# Designing a minibinder against a HutD-family protein

The target is a HutD-family protein from Bacteroidota, possibly one domain of it.

Target sequence: MKTHILTPQNFQTSQWSGGTTTQLYISPEGATLANRDFKLRISIAKVETSESSFTSLPGVNRKLMILEGEITITHEGHYSKHLKPFDVDTFKGDWKTNSKGTCTDFNVMTTGEQQNEMYYLAMGAAMNYKLKPKSTCKDLFIYATSGNCTLRMLGENHFFHKGDLMVIEDFTIPSISISSPKAFGIVVLEV

Starting binder: MSDKEYELEEVIKLARKLYKKFRDSSKSDDSAEANVEYNKETNTIYIQFRSKNLIIAELYKLK

Structure prediction before any mutation:
């Protein structure tokens, strides 16, 4: 089991015509969105324009969680859906997709037949909350949207702040312990 | 760590507020679960509401 924390100093933010996108994680090392040679890409977008068109990404599966704001996402020929904070939409990268509204969103892109599950945890102060990923979880990602947390795994404490991404590769334990002196919020992604 | 300790009746009122926060934050047609656990060693009540995409939880130390 390999554990490391990525911080804002590790992230790169790009500007586009309607907002910004910050890449938090990409695997394998050296992969890029442009080459589409990744297995997993995690990003946060700040959408500052009221209407957006999504770039077509053939072969890419997407999950999008709203963190702030709200949008109506439309997939032509499929469906249209109103998304509020912590709602998740799952769709194909080659769908013709656009949205109305502004938001901050958490994006997960995968290629191949990878399964994943994403959810949000909002909790008050805790001394020993047990987070229990599914037994099929191979890699665990935890992003702090608010508050600061201590994660305890295998007798070691990992302190991690708002804006950090905890990366746990080859996840092999039944649970992790989370403590925080204040209310906190995290995105949890099980791959 | 919070110093605050609660009377049980306070926890009941807070649980109702937590439920409302959960309901307002989740879609009405999602399946949902509620869990309540008491830990005798720490004298704490854990309350959780969970849907597919959202978990809202609190931990209260009792007086």
């Amino acid at each position: 089991m390999k554990t490391h924390i990525l911080t804002p100093q590790n992230f790169q933010t790009s500007q586009w015509s309607g907002g910004t996108t910050t890449q938090l994680y990409i695997s394998p090392e050296g992969a890029t969105l442009a080459n589409r040679d990744f297995k997993l890409r995690i990003s946060i977008a700040k959408v500052e324009t009221s209407e957006s068109s999504f770039t077509s990404l053939p072969g890419v599966n997407r999950k999008l969680m709203i963190l702030e704001g709200e949008i109506t996402i439309t997939h032509e020929g499929h469906y249209s859906k109103h998304l509020k904070p912590f709602d998740v939409d799952t769709f194909k990268g080659d769908w013709k997709t656009n949205s109305k509204g502004t938001c901050t969103d958490f994006n997960v892109m995968t290629t191949g037949e990878q399964q994943n599950e994403m959810y949000y945890l909002a909790m008050g102060a805790a001394m020993n909350y047990k987070l229990k990923p599914k037994s099929t979880c191979k890699d665990l990602f935890i992003y702090a949207t608010s508050g600061n947390c201590t994660l305890r795994m295998l007798g070691e404490n990992h302190f991690f702040h708002k804006g950090d991404l905890m990366v746990i590769e080859d996840f092999t334990i039944p649970s992790i312990s989370i403590s925080s002196p204040k209310a906190f919020g995290i995105v949890v992604l099980e791959v | 760590m919070s110093d605050k300790e609660y009377e049980l009746e306070e926890v009941i009122k807070l649980a109702r507020k937590l439920y409302k926060k959960f309901r307002d934050s989740s879609k009405s047609d999602d399946s949902a679960e509620a869990n309540v656990e008491y830990n005798k060693e720490t004298n704490t009540i854990y309350i959780q509401f969970r849907s597919k995409n959202l978990i809202i939880a609190e931990l209260y130390k009792l007086k």

All structures and binding outcomes here are computed, and none is measured.

## The binder's third strand

The first candidate is p.Leu54Trp, compared with the parent (the best design so far, here the starting binder). The binder's Leu54 rests against the target's Phe86 and Tyr120. In a word, the prediction is worse, and by a wide margin. The complex has no reliable modelled arrangement, so I can only infer that tryptophan is too bulky here.

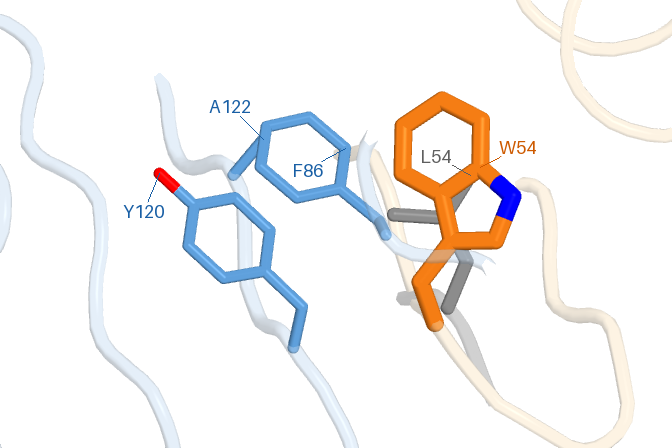
Close-up of p.Leu54Trp with target Phe86, Tyr120 and Ala122, showing the old side chain in gray, the new in orange and the target's residues in blue. Here and below, any dashes link polar atoms that lie close in one sampled model; the text counts only contacts that most of the models share.

Next, p.Glu58Ile replaces a glutamate that only grazes the target's Gly124. There is reason to expect binding that is neither stronger nor weaker. Isoleucine brushes Gly124 and target Met127, probably too lightly for its hydrophobic surface to count.

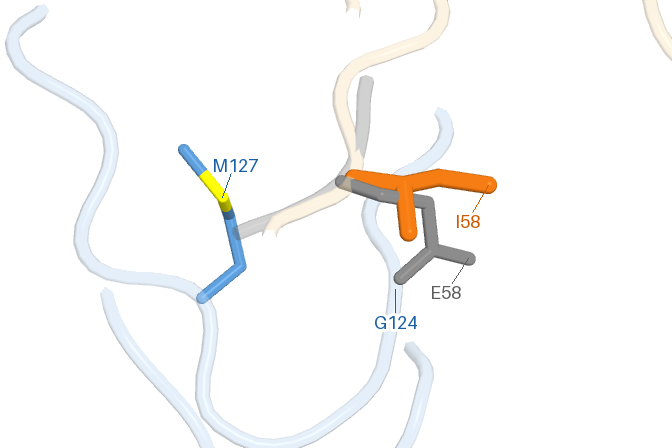
p.Glu58Ile with target Gly124 and Met127.

With p.Leu54Met we return to the leucine lying against target Phe86 and Tyr120. The binder probably holds on just as tightly, going by the prediction. Methionine keeps Phe86 but loses Tyr120, and the binder shifts on the target. A flexible, nonpolar chain of similar size seems an acceptable stand-in.

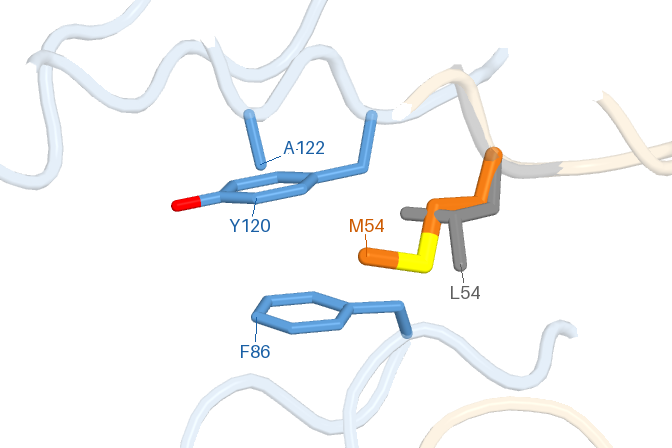
p.Leu54Met with target Phe86, Tyr120 and Ala122.

The substitution p.Ala57Pro changes a residue that sits against target Met123 and hydrogen-bonds, backbone to backbone, with Ala122 and Gly124. My note on this prediction reads: probably a worse binder. Proline contacts target Leu121, Met123, Met127 and Tyr129, but the backbone bonds disappear. It has no amide hydrogen to donate, and the added packing apparently cannot make up for disrupted strand pairing.

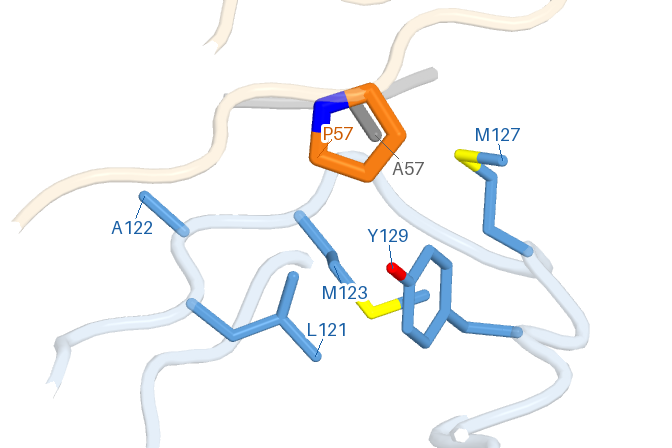
p.Ala57Pro with target Leu121, Ala122, Met123, Met127 and Tyr129.

Next door, p.Ile56Met replaces an isoleucine that just reaches the target's Ala122. The modelled complex seems more tightly bound, and this candidate becomes the parent. Methionine touches Ala122 just as lightly, so the contacts don't explain the gain.

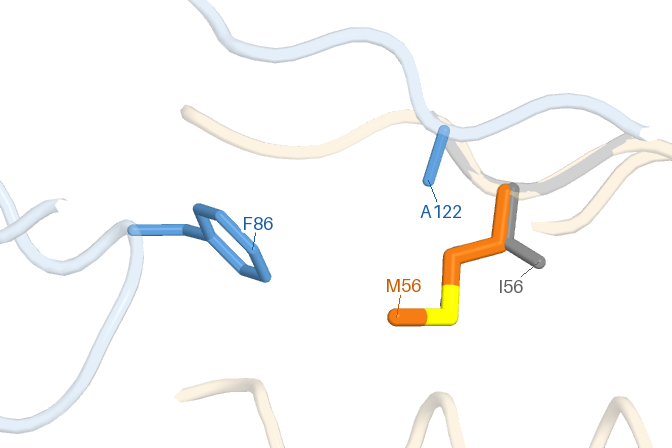
p.Ile56Met with target Phe86 and Ala122.

## Positions flanking the paired strands

In the binder's first helix, p.Ser25Ala alters a serine that skims the target's Pro85 and Asp87. I'd sum up the prediction as neutral. Alanine skims the same residues, which suggests the hydroxyl contributes little, although binder Lys27 no longer leans on Asp87.

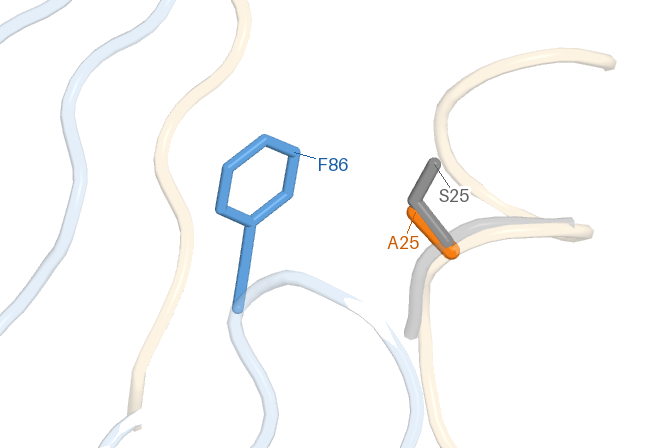
p.Ser25Ala with target Phe86.

Toward the end of the third strand, p.Lys61Arg replaces a lysine with no consistent target contact. Binding is expected to be about as strong as the parent's. Arginine reaches target Met127 and the binder's Met1 picks up Pro181, but these peripheral contacts seem to add little.

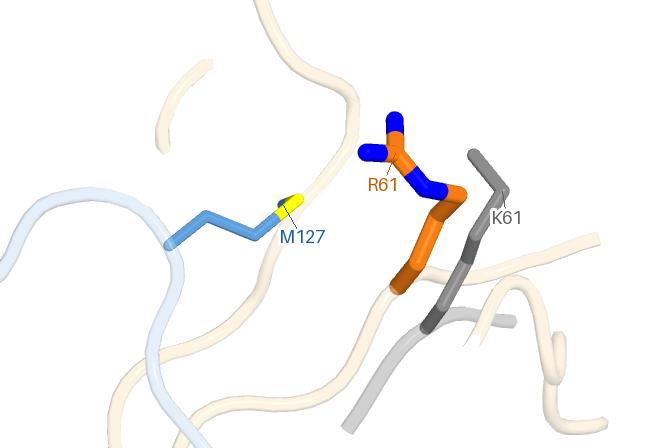
p.Lys61Arg with target Met127.

On the binder's second strand, p.Tyr46Phe takes the hydroxyl off a ring that lies against the target's Met123 and Tyr129. The prediction is that this probably tightens binding, and it joins Met56 in the new parent. Phenylalanine keeps both partners, while binder Gln48 gains a hydrogen bond to Tyr129 and Lys27 comes off Asp87. A fully nonpolar ring may suit this patch better, or may let Gln48 settle into place.

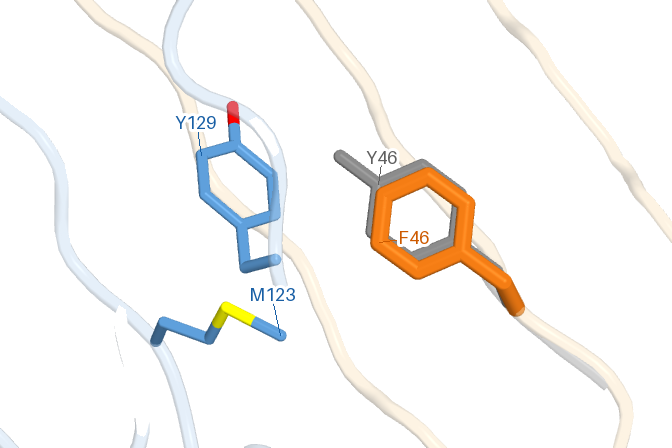
p.Tyr46Phe with target Met123 and Tyr129.

On this parent, p.Ser25Ala comes up again, with the serine now lightly touching target Pro85, Phe86 and Asp87. I'd annotate the prediction as a probably neutral change. Alanine keeps the same faint contacts, so the hydroxyl again looks dispensable.

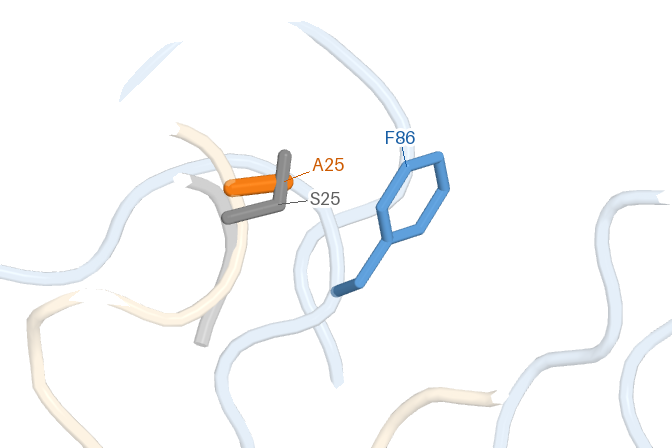
p.Ser25Ala with target Phe86.

## The third strand and the loop leading into it

The candidate p.Leu54Phe puts an aromatic ring where leucine meets the target's Phe86 and Tyr120. The modelled complex seems far more loosely bound. Yet phenylalanine keeps both partners and adds Ala122, and binder Asn53 gains a hydrogen bond to the backbone of target Met118. The contacts alone don't account for the loss, but together with tryptophan this suggests that large, rigid rings fit poorly here.

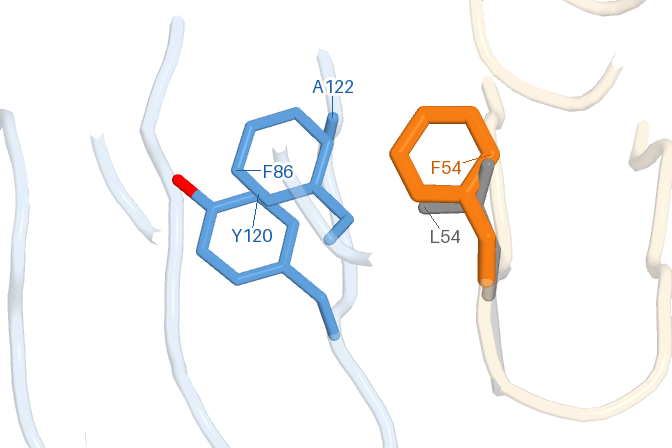
p.Leu54Phe with target Phe86, Tyr120 and Ala122.

Then p.Glu58Phe replaces the glutamate at the fringe of target Gly124. My one-word summary of the prediction is worse. The ring only brushes Gly124 and Met127, while the binder's Phe46 trades Met123 for Met127, and Ala57 gains Met127 and Tyr129. Its bulk may disturb the neighbouring packing, though isoleucine caused a similar trade at position 46 without a penalty, so the cause is uncertain.

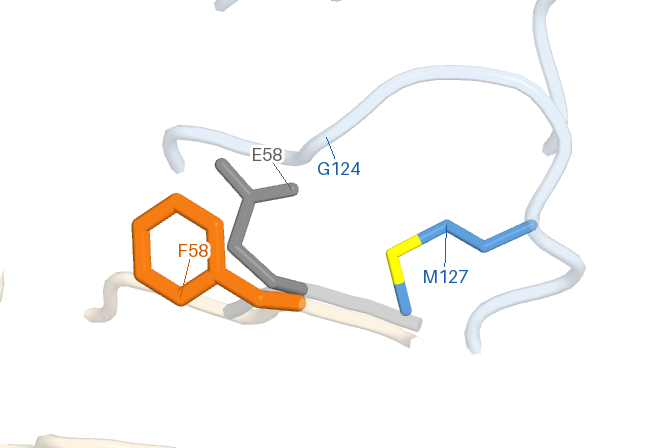
p.Glu58Phe with target Gly124 and Met127.

In the loop before the strand, p.Asn53Trp changes a residue that rests on target Val88 and shares a backbone hydrogen bond with Tyr120. There is reason to expect weaker binding. Tryptophan preserves both interactions, but binder Phe46 leaves Met123 and Tyr129 for Met127, and Ile55 picks up Met123. The cost may therefore come from rearrangement farther along the interface.

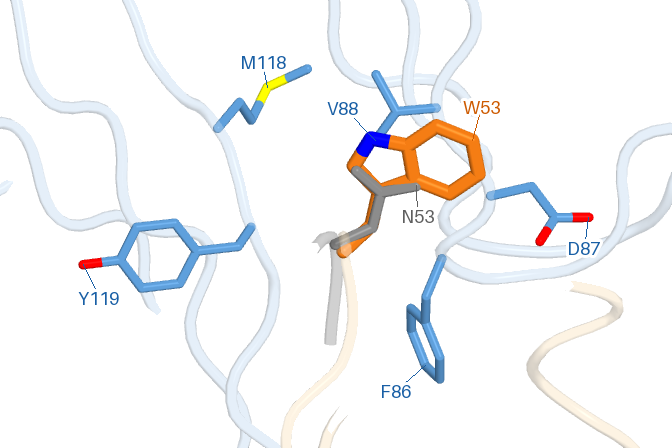
p.Asn53Trp with target Phe86, Asp87, Val88, Met118 and Tyr119.

With p.Glu58Gln, the side chain grazing target Gly124 loses its charge and keeps its shape. The predicted grip is probably just as tight. Glutamine makes the same slight contact, so charge seems unimportant here.

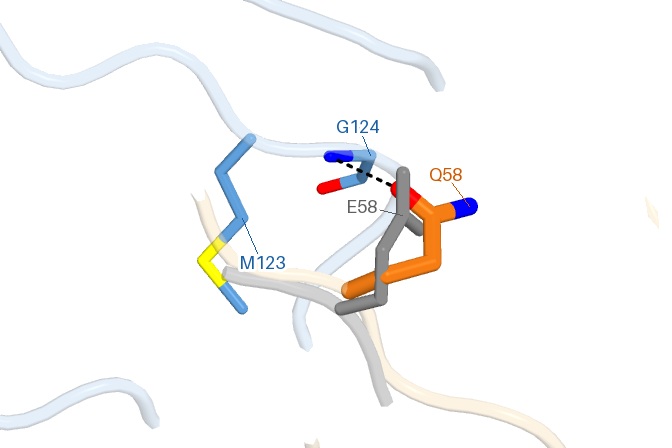
p.Glu58Gln with target Met123 and Gly124.

The substitution p.Ala57Pro now appears on the current parent, where alanine still contacts target Met123 and pairs with the backbone of Ala122 and Gly124. My note says: predicted to be a worse binder. As before, proline meets Leu121, Met123, Met127 and Tyr129 while giving up the backbone bonds. Seeing this on both parents strengthens the inference that the pairing matters.

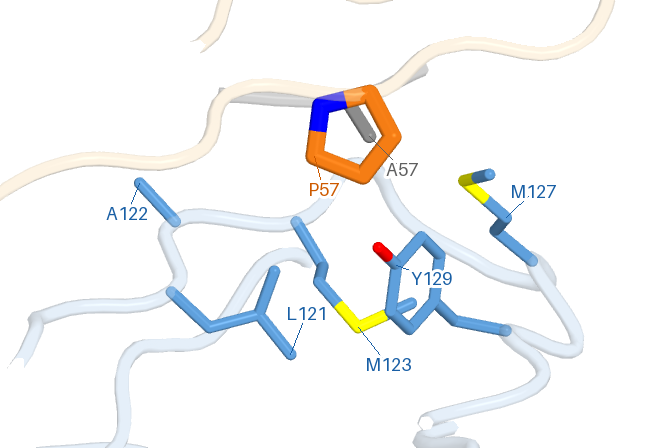
p.Ala57Pro with target Leu121, Ala122, Met123, Met127 and Tyr129.

In p.Leu54Asn, a polar amide takes the leucine's place against target Phe86 and Tyr120. The complex seems much more loosely bound in the prediction. No dependable binding geometry emerges. Asparagine is fairly close to leucine in size, so this aromatic patch likely needs a hydrophobic partner as well as a good fit.

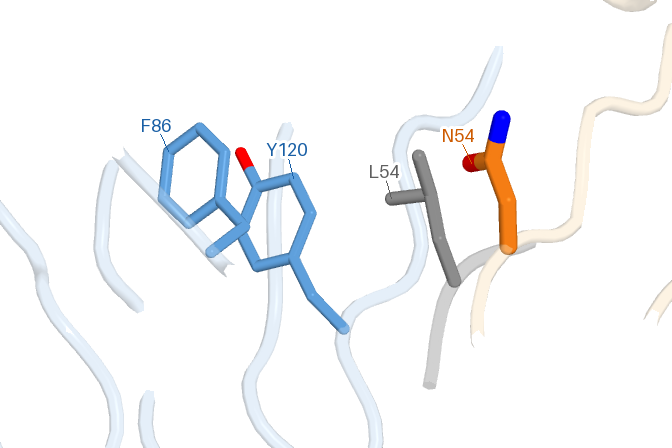
p.Leu54Asn with target Phe86 and Tyr120.

## The second strand, facing Met123 and Tyr129

The candidate p.Phe46Asp swaps the ring lying against target Met123 and Tyr129 for a short acid. In a word, predicted binding is worse. Aspartate loses Met123 and hardly reaches Tyr129, although binder Gln48 now leans on that tyrosine. A small, charged group presumably covers this nonpolar surface poorly.

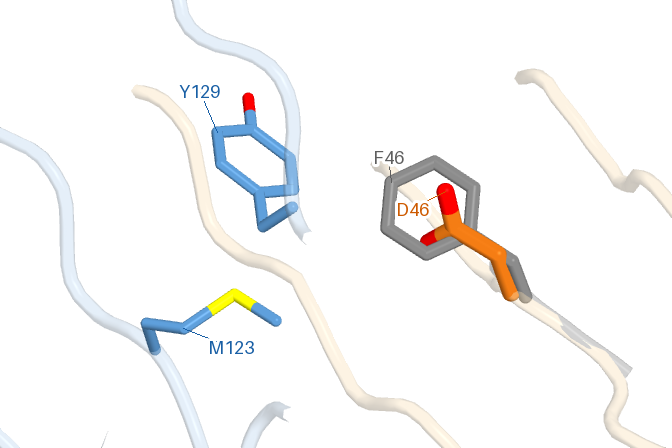
p.Phe46Asp with target Met123 and Tyr129.

## The whole interface

The best design overall carries p.Ile56Met + p.Tyr46Phe. It is predicted to bind far better than the starting binder, with a confidently modelled interface.

Final binder: MSDKEYELEEVIKLARKLYKKFRDSSKSDDSAEANVEYNKETNTIFIQFRSKNLIMAELYKLK

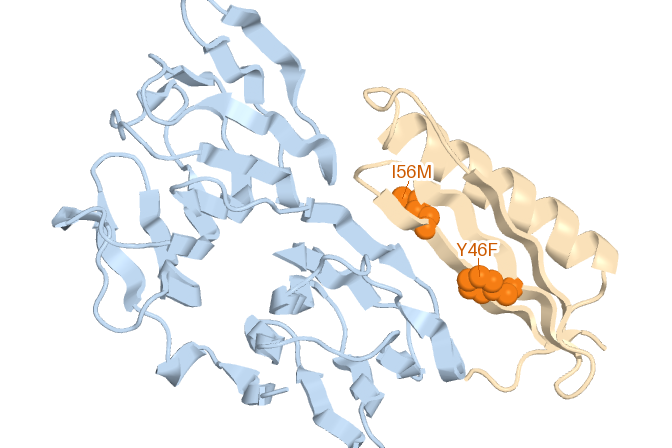
The final complex, with the target in pale blue, the binder in pale orange and the side chains changed by p.Ile56Met + p.Tyr46Phe as orange spheres.

The predictions favor a binder that pairs with the target's strand from Tyr120 through to Gly124. The binder's Asn53, Ile55 and Ala57 supply the backbone hydrogen bonds, while resting on Val88, on Tyr119 and Leu121, and on Met123, respectively. Proline at 57 and tryptophan at 53 are best avoided.

Binder position 54, facing Phe86 and Tyr120, is the most sensitive one tested. Leucine or methionine suits it, while aromatic rings and polar asparagine carry large predicted penalties. Position 46, facing Met123 and Tyr129, does best with a nonpolar ring, less well with tyrosine and poorly with aspartate. Methionine is favored over isoleucine at 56, for reasons the contacts don't reveal.

Around this core, binder Gln48 and Ser28 hydrogen-bond to target Tyr129 and Asp87, and Met1 rests on Met127, though none was varied directly. Positions 25, 58 and 61 tolerate the changes tried, except for phenylalanine at 58. Overall, the predictions favor intact strand pairing and well-sized hydrophobic side chains over simply touching more of the target.